The target was a YqgF/RNase H-like domain-containing protein from Embryophyta.

Target sequence: MELVSLKQLFQRLSSGGRLLGLDVGSRNIGLAVSDPKCRIASPHSVMYRSNTTTLKNISRLESLVQEMNITGLVIGYPLELTGFQGKQGAQVKLFAKELQMSGRFPNLAYVYWDERLTSVAVTNVIGSMDITGRRRKNIVDKMSALCILQVLGGFFKSLLAQ

Starting minibinder sequence: FRRLVRRTRRFLRNAPRMSILDHLDMYDALRAEQERLAHQPPTRRTRRELREVFRLMVQVMRALRRLQ

Co-folded model of the target and the binder:
Amino acid sequence: MELVSLKQLFQRLSSGGRLLGLDVGSRNIGLAVSDPKCRIASPHSVMYRSNTTTLKNISRLESLVQEMNITGLVIGYPLELTGFQGKQGAQVKLFAKELQMSGRFPNLAYVYWDERLTSVAVTNVIGSMDITGRRRKNIVDKMSALCILQVLGGFFKSLLAQ
Amino acid sequence: FRRLVRRTRRFLRNAPRMSILDHLDMYDALRAEQERLAHQPPTRRTRRELREVFRLMVQVMRALRRLQ
């Protein structure tokens, strides 16, 4: 499994395949998948995260990557408002490291997605209604891997059509 | 840091004429600096620089969206 730049991910998607979006929480991992042309995203499933489910979750992800022709993972990455990495960000990186160390994803690319950029991308929807703060944060926080992937897929859909 | 900010500002002035790959290159350079700064001690300078990098990342992504 290889951490890549956004440009590198875009180039790999030109050869086809889907994106898999991950919302890595302390107890749950939300999954969403794009269509084969990375135009829209659909919710897929939720995996329970614990000490005893790590190998089961890795095996399930391996099967999903193969069955759905996943070219890249988009892993939501929470930063503190200041931009520094907090405990949640460290836990997300630990999960990605577990996948990498398994050796089961030799051709899979992945990127971290700054979840604050997701909030900016949806600004057109909520930007003229209410300002930032709790309401805006609640919308983004309740969004799962679906919202992250839908926002990024929108950029890639337009880029791939060019 | 200052060189990256100047590079980004030059890029943004010319962004409508730049390619999609140029936008992604600019985004990736800013993302790398964000990662570097996020692992620095949390000083007033580093906080200010992280805010600036994020602001520039937003501007590059908006410019990319306008190409589409």
């Amino acid at each position: 499994m290889e951490l890549v730049s956004l440009k590198q991910l875009f180039q790999r998607l030109s050869s086809g395949g889907r994106l898999l979006g991950l919302d890595v929480g302390s107890r749950n991992i939300g999954l969403a998948v794009s269509d084969p042309k990375c135009r829209i995203a659909s919710p897929h499933s939720v995996m329970y995260r614990s000490n005893t489910t790590t190998l089961k979750n890795i095996s399930r992800l391996e099967s999903l990557v193969q069955e759905m022709n996943i070219t890249g993972l988009v892993i939501g990455y929470p930063l503190e408002l200041t931009g520094f990495q907090g405990k949640q960000g460290a836990q997300v990186k630990l999960f990605a490291k577990e996948l990498q160390m398994s050796g089961r994803f030799p051709n899979l690319a992945y990127v971290y997605w700054d979840e604050r950029l997701t909030s900016v991308a949806v600004t057109n929807v909520i930007g003229s209604m209410d300002i930032t703060g709790r309401r805006r944060k609640n919308i983004v926080d309740k969004m799962s891997a679906l919202c992250i992937l839908q926002v990024l897929g929108g950029f890639f859909k337009s880029l791939l059509a060019q | 840091f200052r060189r990256l900010v100047r590079r980004t500002r030059r890029f943004l002035r010319n962004a409508p004429r730049m390619s999609i790959l140029d936008h992604l290159d600019m985004y990736d350079a800013l993302r790398a600096e964000q990662e570097r700064l996020a692992h620095q001690p949390p000083t007033r300078r580093t906080r200010r620089e992280l805010r600036e990098v994020f602001r520039l990342m937003v501007q590059v992504m908006r410019a990319l969206r306008r190409l589409q």

All structures and binding outcomes described here were computed, and none was measured experimentally.

The first design carried I20V, in helix 2 of the binder, and ranked about level with the starting sequence. Valine is a carbon shorter than isoleucine but still rested against target L159. Elsewhere, binder V58 lost contact with target V120, at no evident net cost. The starting design remained the running best.

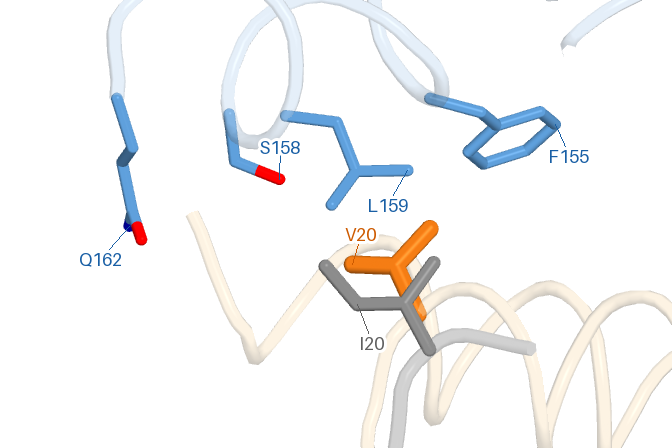
The I20V site is shown with the old side chain in gray, the new one in orange, and target F155, S158, L159 and Q162 in blue. These views use one predicted model apiece and draw its polar contacts as dashes; the text counts only contacts that most of the models share.

Q34R, further along helix 2, was predicted to weaken binding. Glutamine had formed a hydrogen bond with target D114. Arginine made a salt bridge to that residue and touched target L79, but it also brought its positive charge close to target R116. Repulsion from this neighbor may have outweighed the new attraction, and the edit was dropped.

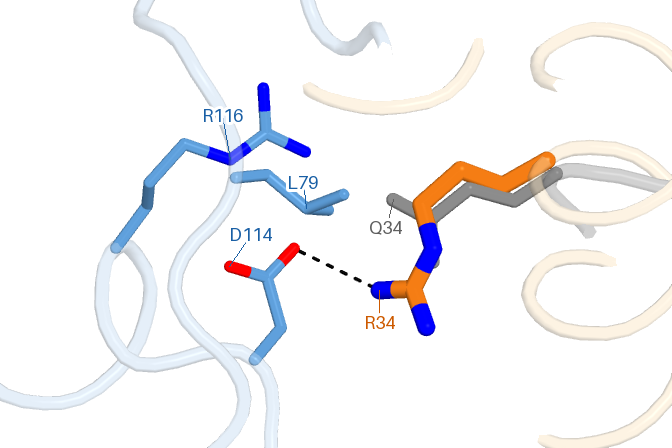
Q34R is shown beside target L79, D114 and R116.

The D28Y design underperformed the running best by a wide margin in silico. From helix 2, the aspartate had lain against target S5 and L6, hydrogen bonding to S5 and to the backbone of target L6 and K7. A small carboxylate is well suited to accepting bonds from backbone NH groups, an arrangement that a bulky tyrosine probably could not reproduce. The variant could not be placed reliably on the target, and D28 was kept.

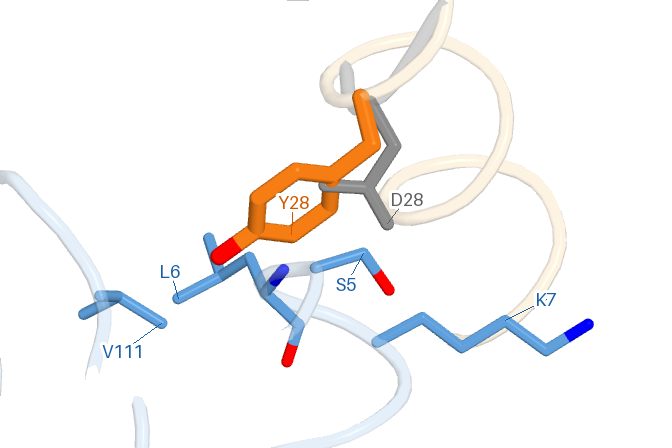
D28Y is laid onto the earlier design's pose, with target S5, L6, K7 and V111.

With F54L, in helix 3, the design was expected to be a much weaker binder. Phenylalanine had packed against target R116 and L117, where its flat ring offered a broad surface to the long arginine side chain and the nonpolar leucine. The smaller replacement may have covered this patch poorly, although no dependable model of the complex emerged to show it. The edit was discarded.

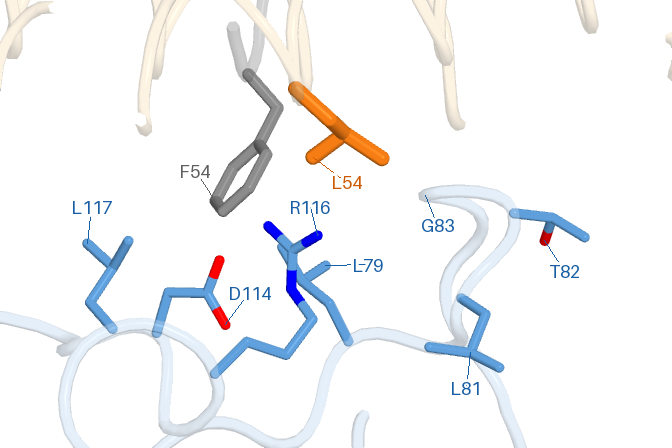
F54L is shown with nearby target residues, including G83, D114, R116 and L117.

D25T left predicted binding essentially unchanged. The aspartate in helix 2 had formed a salt bridge with target K7, and threonine made a hydrogen bond to the same lysine. A neutral polar partner thus appeared able to stand in for a charged one, but the running best stayed as it was.

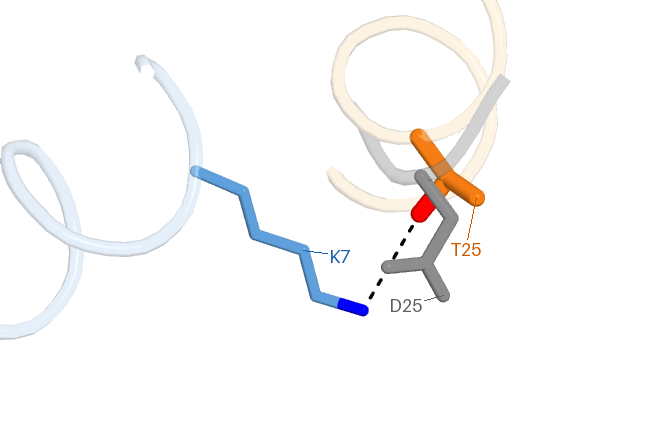
D25T is shown next to target K7.

The L67R design ranked alongside the running best. Neither leucine nor arginine made a lasting contact with the target from this position at the end of helix 3, which probably explains why so large a change in chemistry mattered so little. Leucine was retained.

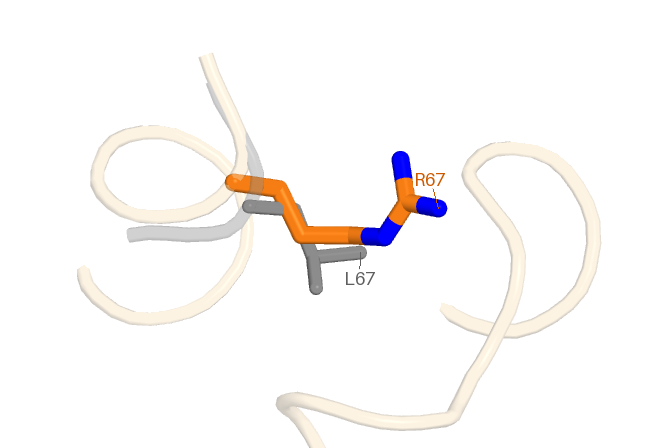
L67R is shown with no target residue near enough to be drawn.

D28R was predicted to weaken binding severely and was rejected. As with tyrosine at this position, the model gave no trustworthy bound arrangement. The arginine side chain donates hydrogen bonds and cannot accept them as aspartate does, and its charge matches that of target K7. Both replacements suggested that the site formed by target S5, L6 and K7 needed a compact acceptor.

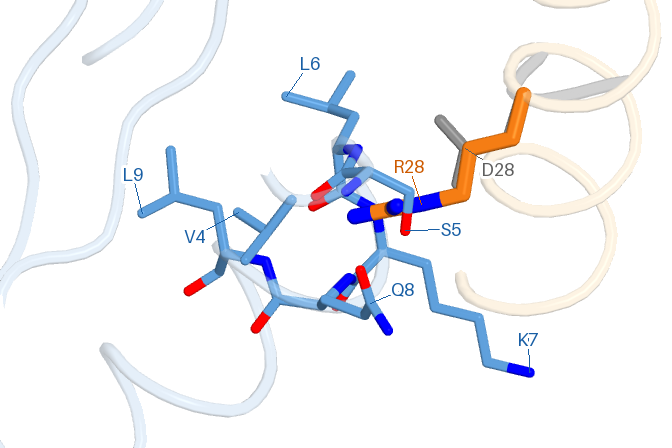
D28R is laid onto the earlier design's pose, beside target residues V4 through L9.

The design with D25V ranked far lower than the running best. The edit removed the carboxylate that had paired with target K7, and the binder's placement became uncertain. Valine resembles the tolerated threonine in size and branching but has a methyl group in place of the hydroxyl, so the likely problem was the loss of a polar partner for the lysine. D25 stayed.

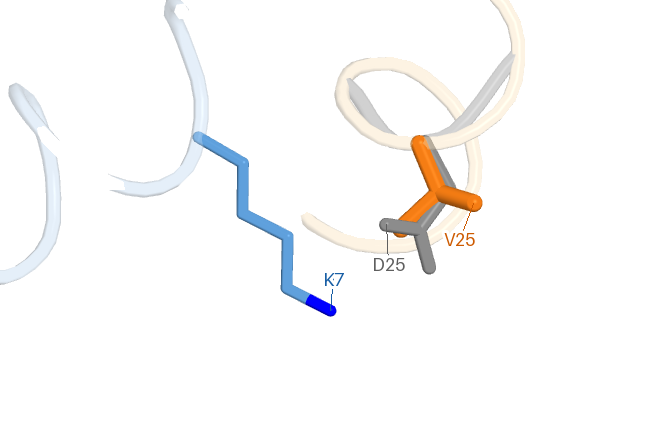
D25V is laid onto the earlier design's pose, next to target K7.

L21W, in helix 2, outperformed the running best in silico. Leucine had touched target K7 and F10, and tryptophan kept those contacts while extending to target Q11 and L159. Neighboring binder I20 also gained contact with target S158. The large indole ring seemed to span this helical surface of the target more fully than leucine could. The L21W design became the running best.

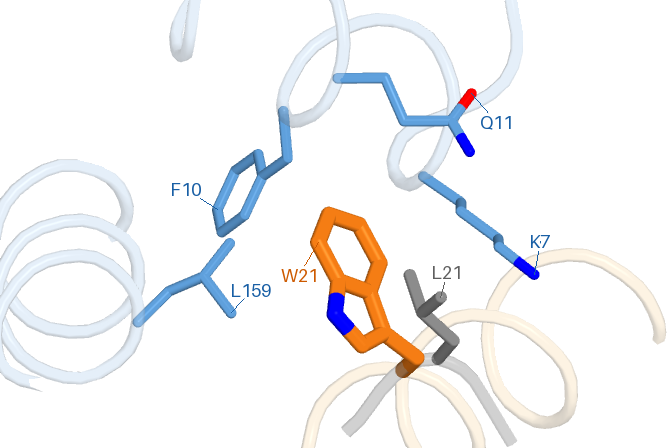
L21W is shown among target K7, F10, Q11 and L159.

On that background, L24F gave a design expected to be a weaker binder. The helix 2 leucine had sat against target L6, K7 and F10, and phenylalanine preserved these contacts while adding target F155. The contacts alone did not explain the decline, though the rigid ring may have fitted less comfortably in a space that leucine already filled. The edit was not kept.

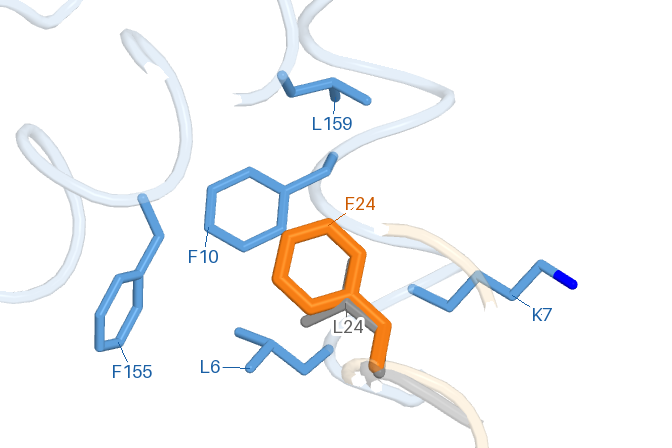
L24F is shown with target L6, K7, F10, F155 and L159.

R47V, in helix 3, made no appreciable difference to the ranking. Arginine and valine both leaned on target F84, suggesting that this contact required neither a positive charge nor a long side chain. The running best kept R47.

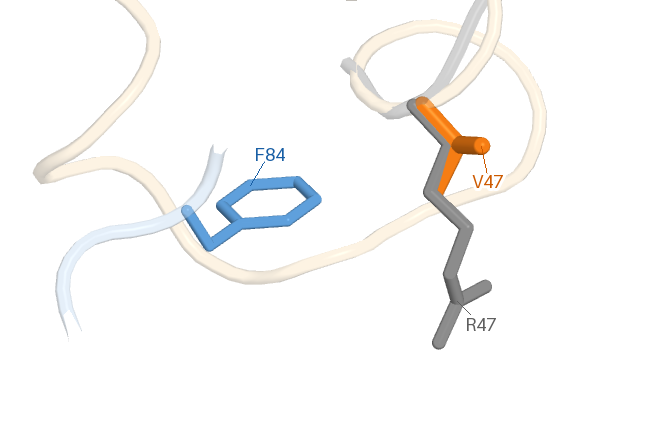
R47V is shown beside target F84.

P41R, in the loop between helices 2 and 3, was predicted to strengthen binding. Proline and arginine each only grazed target F84, so direct contacts did not account for the gain. Replacing proline frees the backbone and arginine adds a charge, but whether either effect mattered was unresolved. The edit was carried forward, making L21W/P41R the running best.

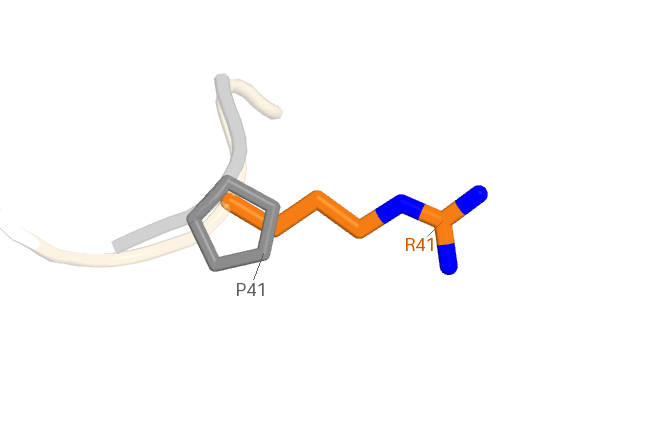
P41R is shown without target residues, as none lies close enough to be drawn.

The L50N design ranked higher than the running best. In helix 3, leucine had contacted target G83 and F84, whereas asparagine touched only G83. A hydrogen bond between binder H39 and target K93 also disappeared. Because glycine leaves the polar backbone accessible, a small amide may have suited this spot better than a hydrocarbon, although no new hydrogen bond was seen. L21W/P41R/L50N became the running best.

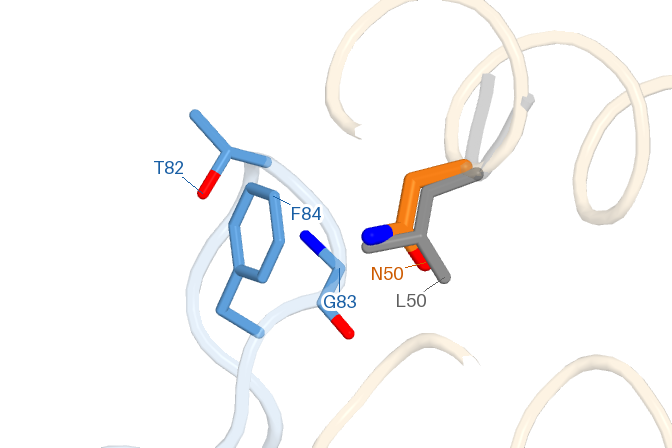
L50N is shown against target T82, G83 and F84.

Q68N, at the binder's C terminus, performed about as well as the running best in silico. Glutamine had hydrogen bonded to the backbone of target G154 and rested on target S158. The shorter asparagine stayed against S158 and bonded to it instead. The exchange appeared to be an even one, and Q68 was retained.

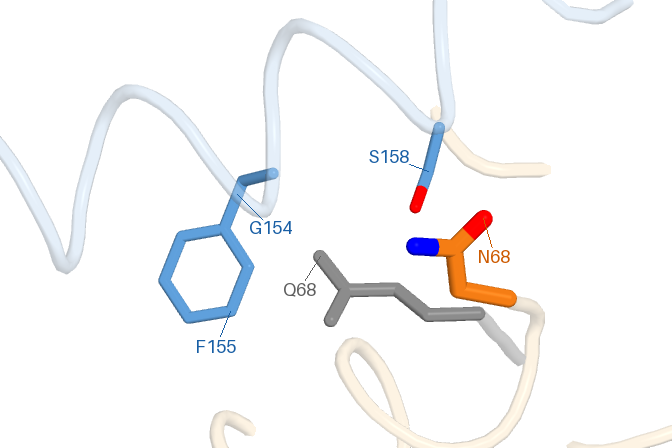
Q68N is shown near target G154, F155 and S158.

I20V, now made on the running best with its three edits, again had little effect on predicted binding. Isoleucine by this stage reached target S158, L159 and Q162, while valine reached only L159. The outer contacts therefore seemed to contribute little, and the running best was unchanged.

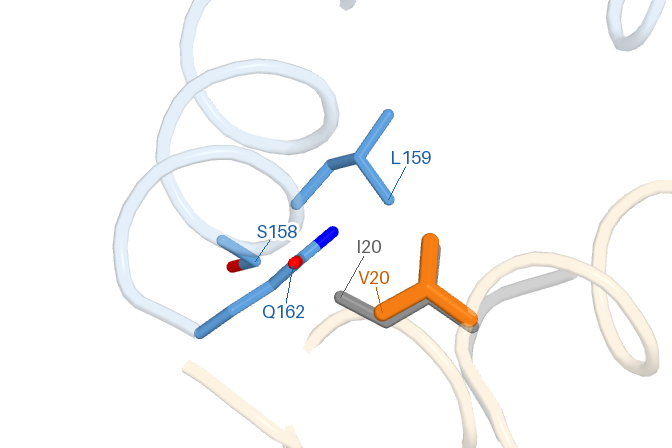
I20V is shown with target S158, L159 and Q162.

The F54N design greatly underperformed in silico. The ring's packing against target R116 and L117 gave way to hydrogen bonds with target R116 and the backbone of target L81, along with contacts to target T82 and G83. The whole binder shifted, so that its I20 left target S158 and Q162 for F155, and its W21 exchanged target Q11 for L6. Together with F54L, this suggested that neither polar bonds nor a smaller nonpolar group could replace the aromatic surface. F54 was kept.

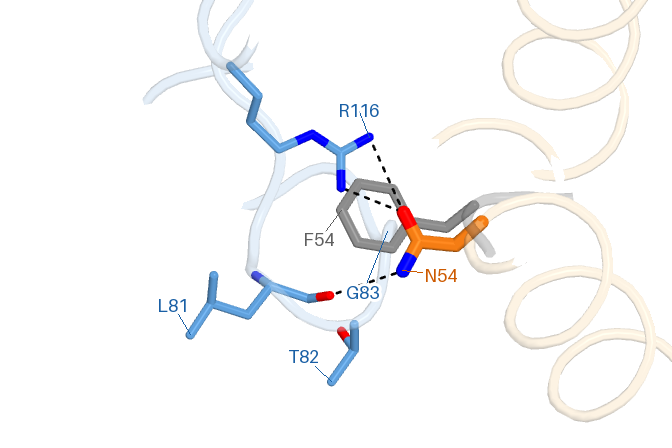
F54N is shown with the old binder laid onto the new pose, beside target L81, T82, G83 and R116.

A38H, late in helix 2, was predicted to weaken binding sharply. Alanine had nestled against target F84 while its backbone hydrogen bonded to that of target Q85. Histidine instead bonded to target Y77 and K93 and touched target L79 and Q85, and neighboring binder H39 lost its hold on Q85. The larger side chain probably prevented the close approach of the backbones that alanine had allowed. The edit was discarded.

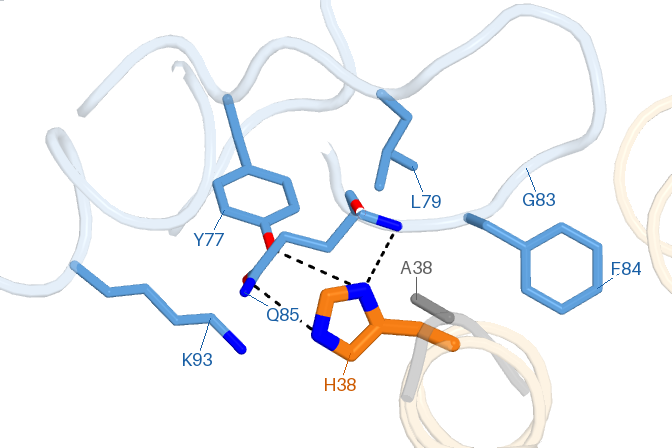
A38H is shown among target Y77, L79, F84, Q85 and K93.

With T46L, in helix 3, the design ranked lower. Both side chains lay against target F84, and the hydrogen bond between binder H39 and target K93 returned. These contacts offered no clear cause, although a small polar residue may have been easier to accommodate beside the target's ring. Threonine stayed in place.

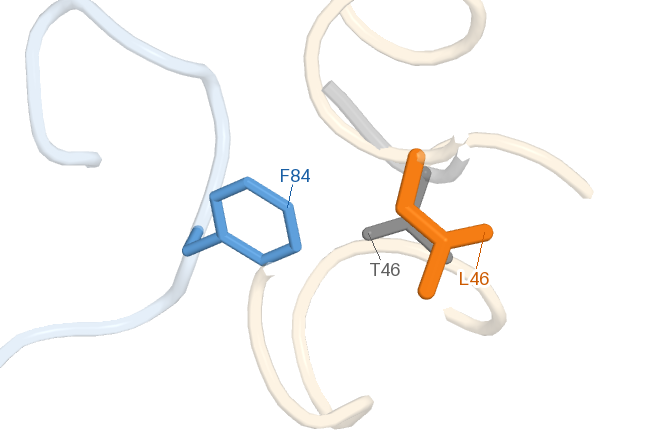
T46L is shown next to target F84.

The N50I design was expected to be a weaker binder than the running best. Isoleucine touched target F84 as well as G83 and restored the bond from binder H39 to target K93, recreating the pattern seen with leucine. Both hydrophobic residues had thus ranked below asparagine, supporting a preference for a small polar group here. The H39 bond had also accompanied the decline with T46L, but no edit isolated its effect. N50 was retained.

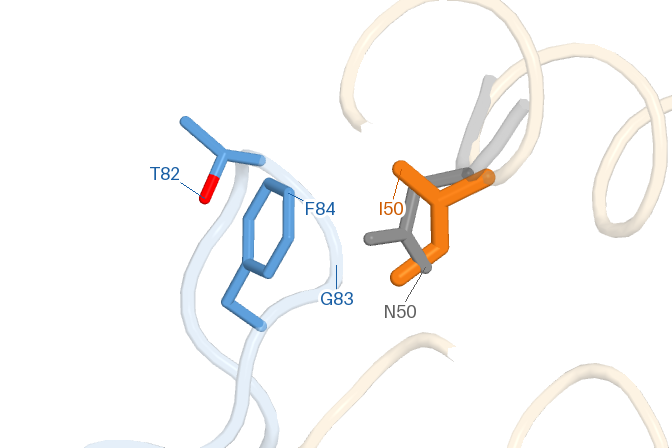
N50I is shown against target T82, G83 and F84.

The best design overall was L21W/P41R/L50N, which ranked far higher than the starting design and had a confidently predicted interface.

Final sequence: FRRLVRRTRRFLRNAPRMSIWDHLDMYDALRAEQERLAHQRPTRRTRRENREVFRLMVQVMRALRRLQ

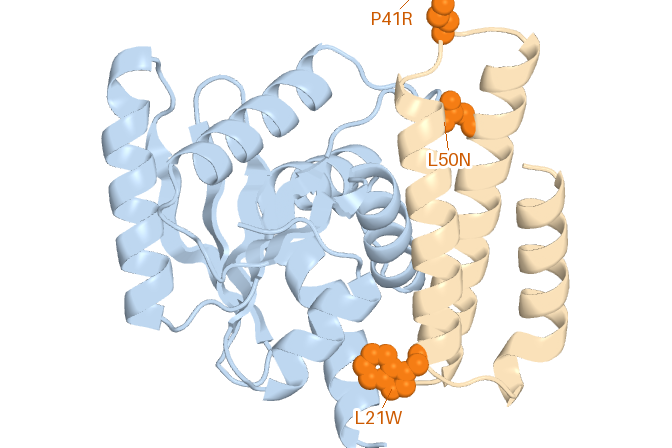
The final complex is shown with the target in pale blue, the binder in pale orange, and the side chains that differ from the start as orange spheres.

Against this target, the predictions favored a binder whose helix 2 combined close packing with precise polar contacts. They preferred tryptophan at binder position 21, across target K7, F10, Q11 and L159, but leucine over phenylalanine at position 24. Position 28 called for aspartate to meet target S5 and the adjoining backbone, and position 25 for a polar partner to target K7, either aspartate or threonine. Neutral glutamine was preferred at position 34, near target D114 and R116, and small alanine at position 38, where the backbones met.

In the loop and helix 3, the predictions favored arginine at binder position 41 for unclear reasons, threonine at 46 and asparagine at 50 beside target F84 and G83, and especially phenylalanine at 54 against target R116 and L117. Positions 20, 47, 67 and 68 tolerated the replacements tried. The changes to avoid, by these predictions, were added bulk at 24, 28 or 38, a nonpolar side chain at 25, positive charge at 34, large aliphatic residues at 46 or 50, and loss of the aromatic ring at 54.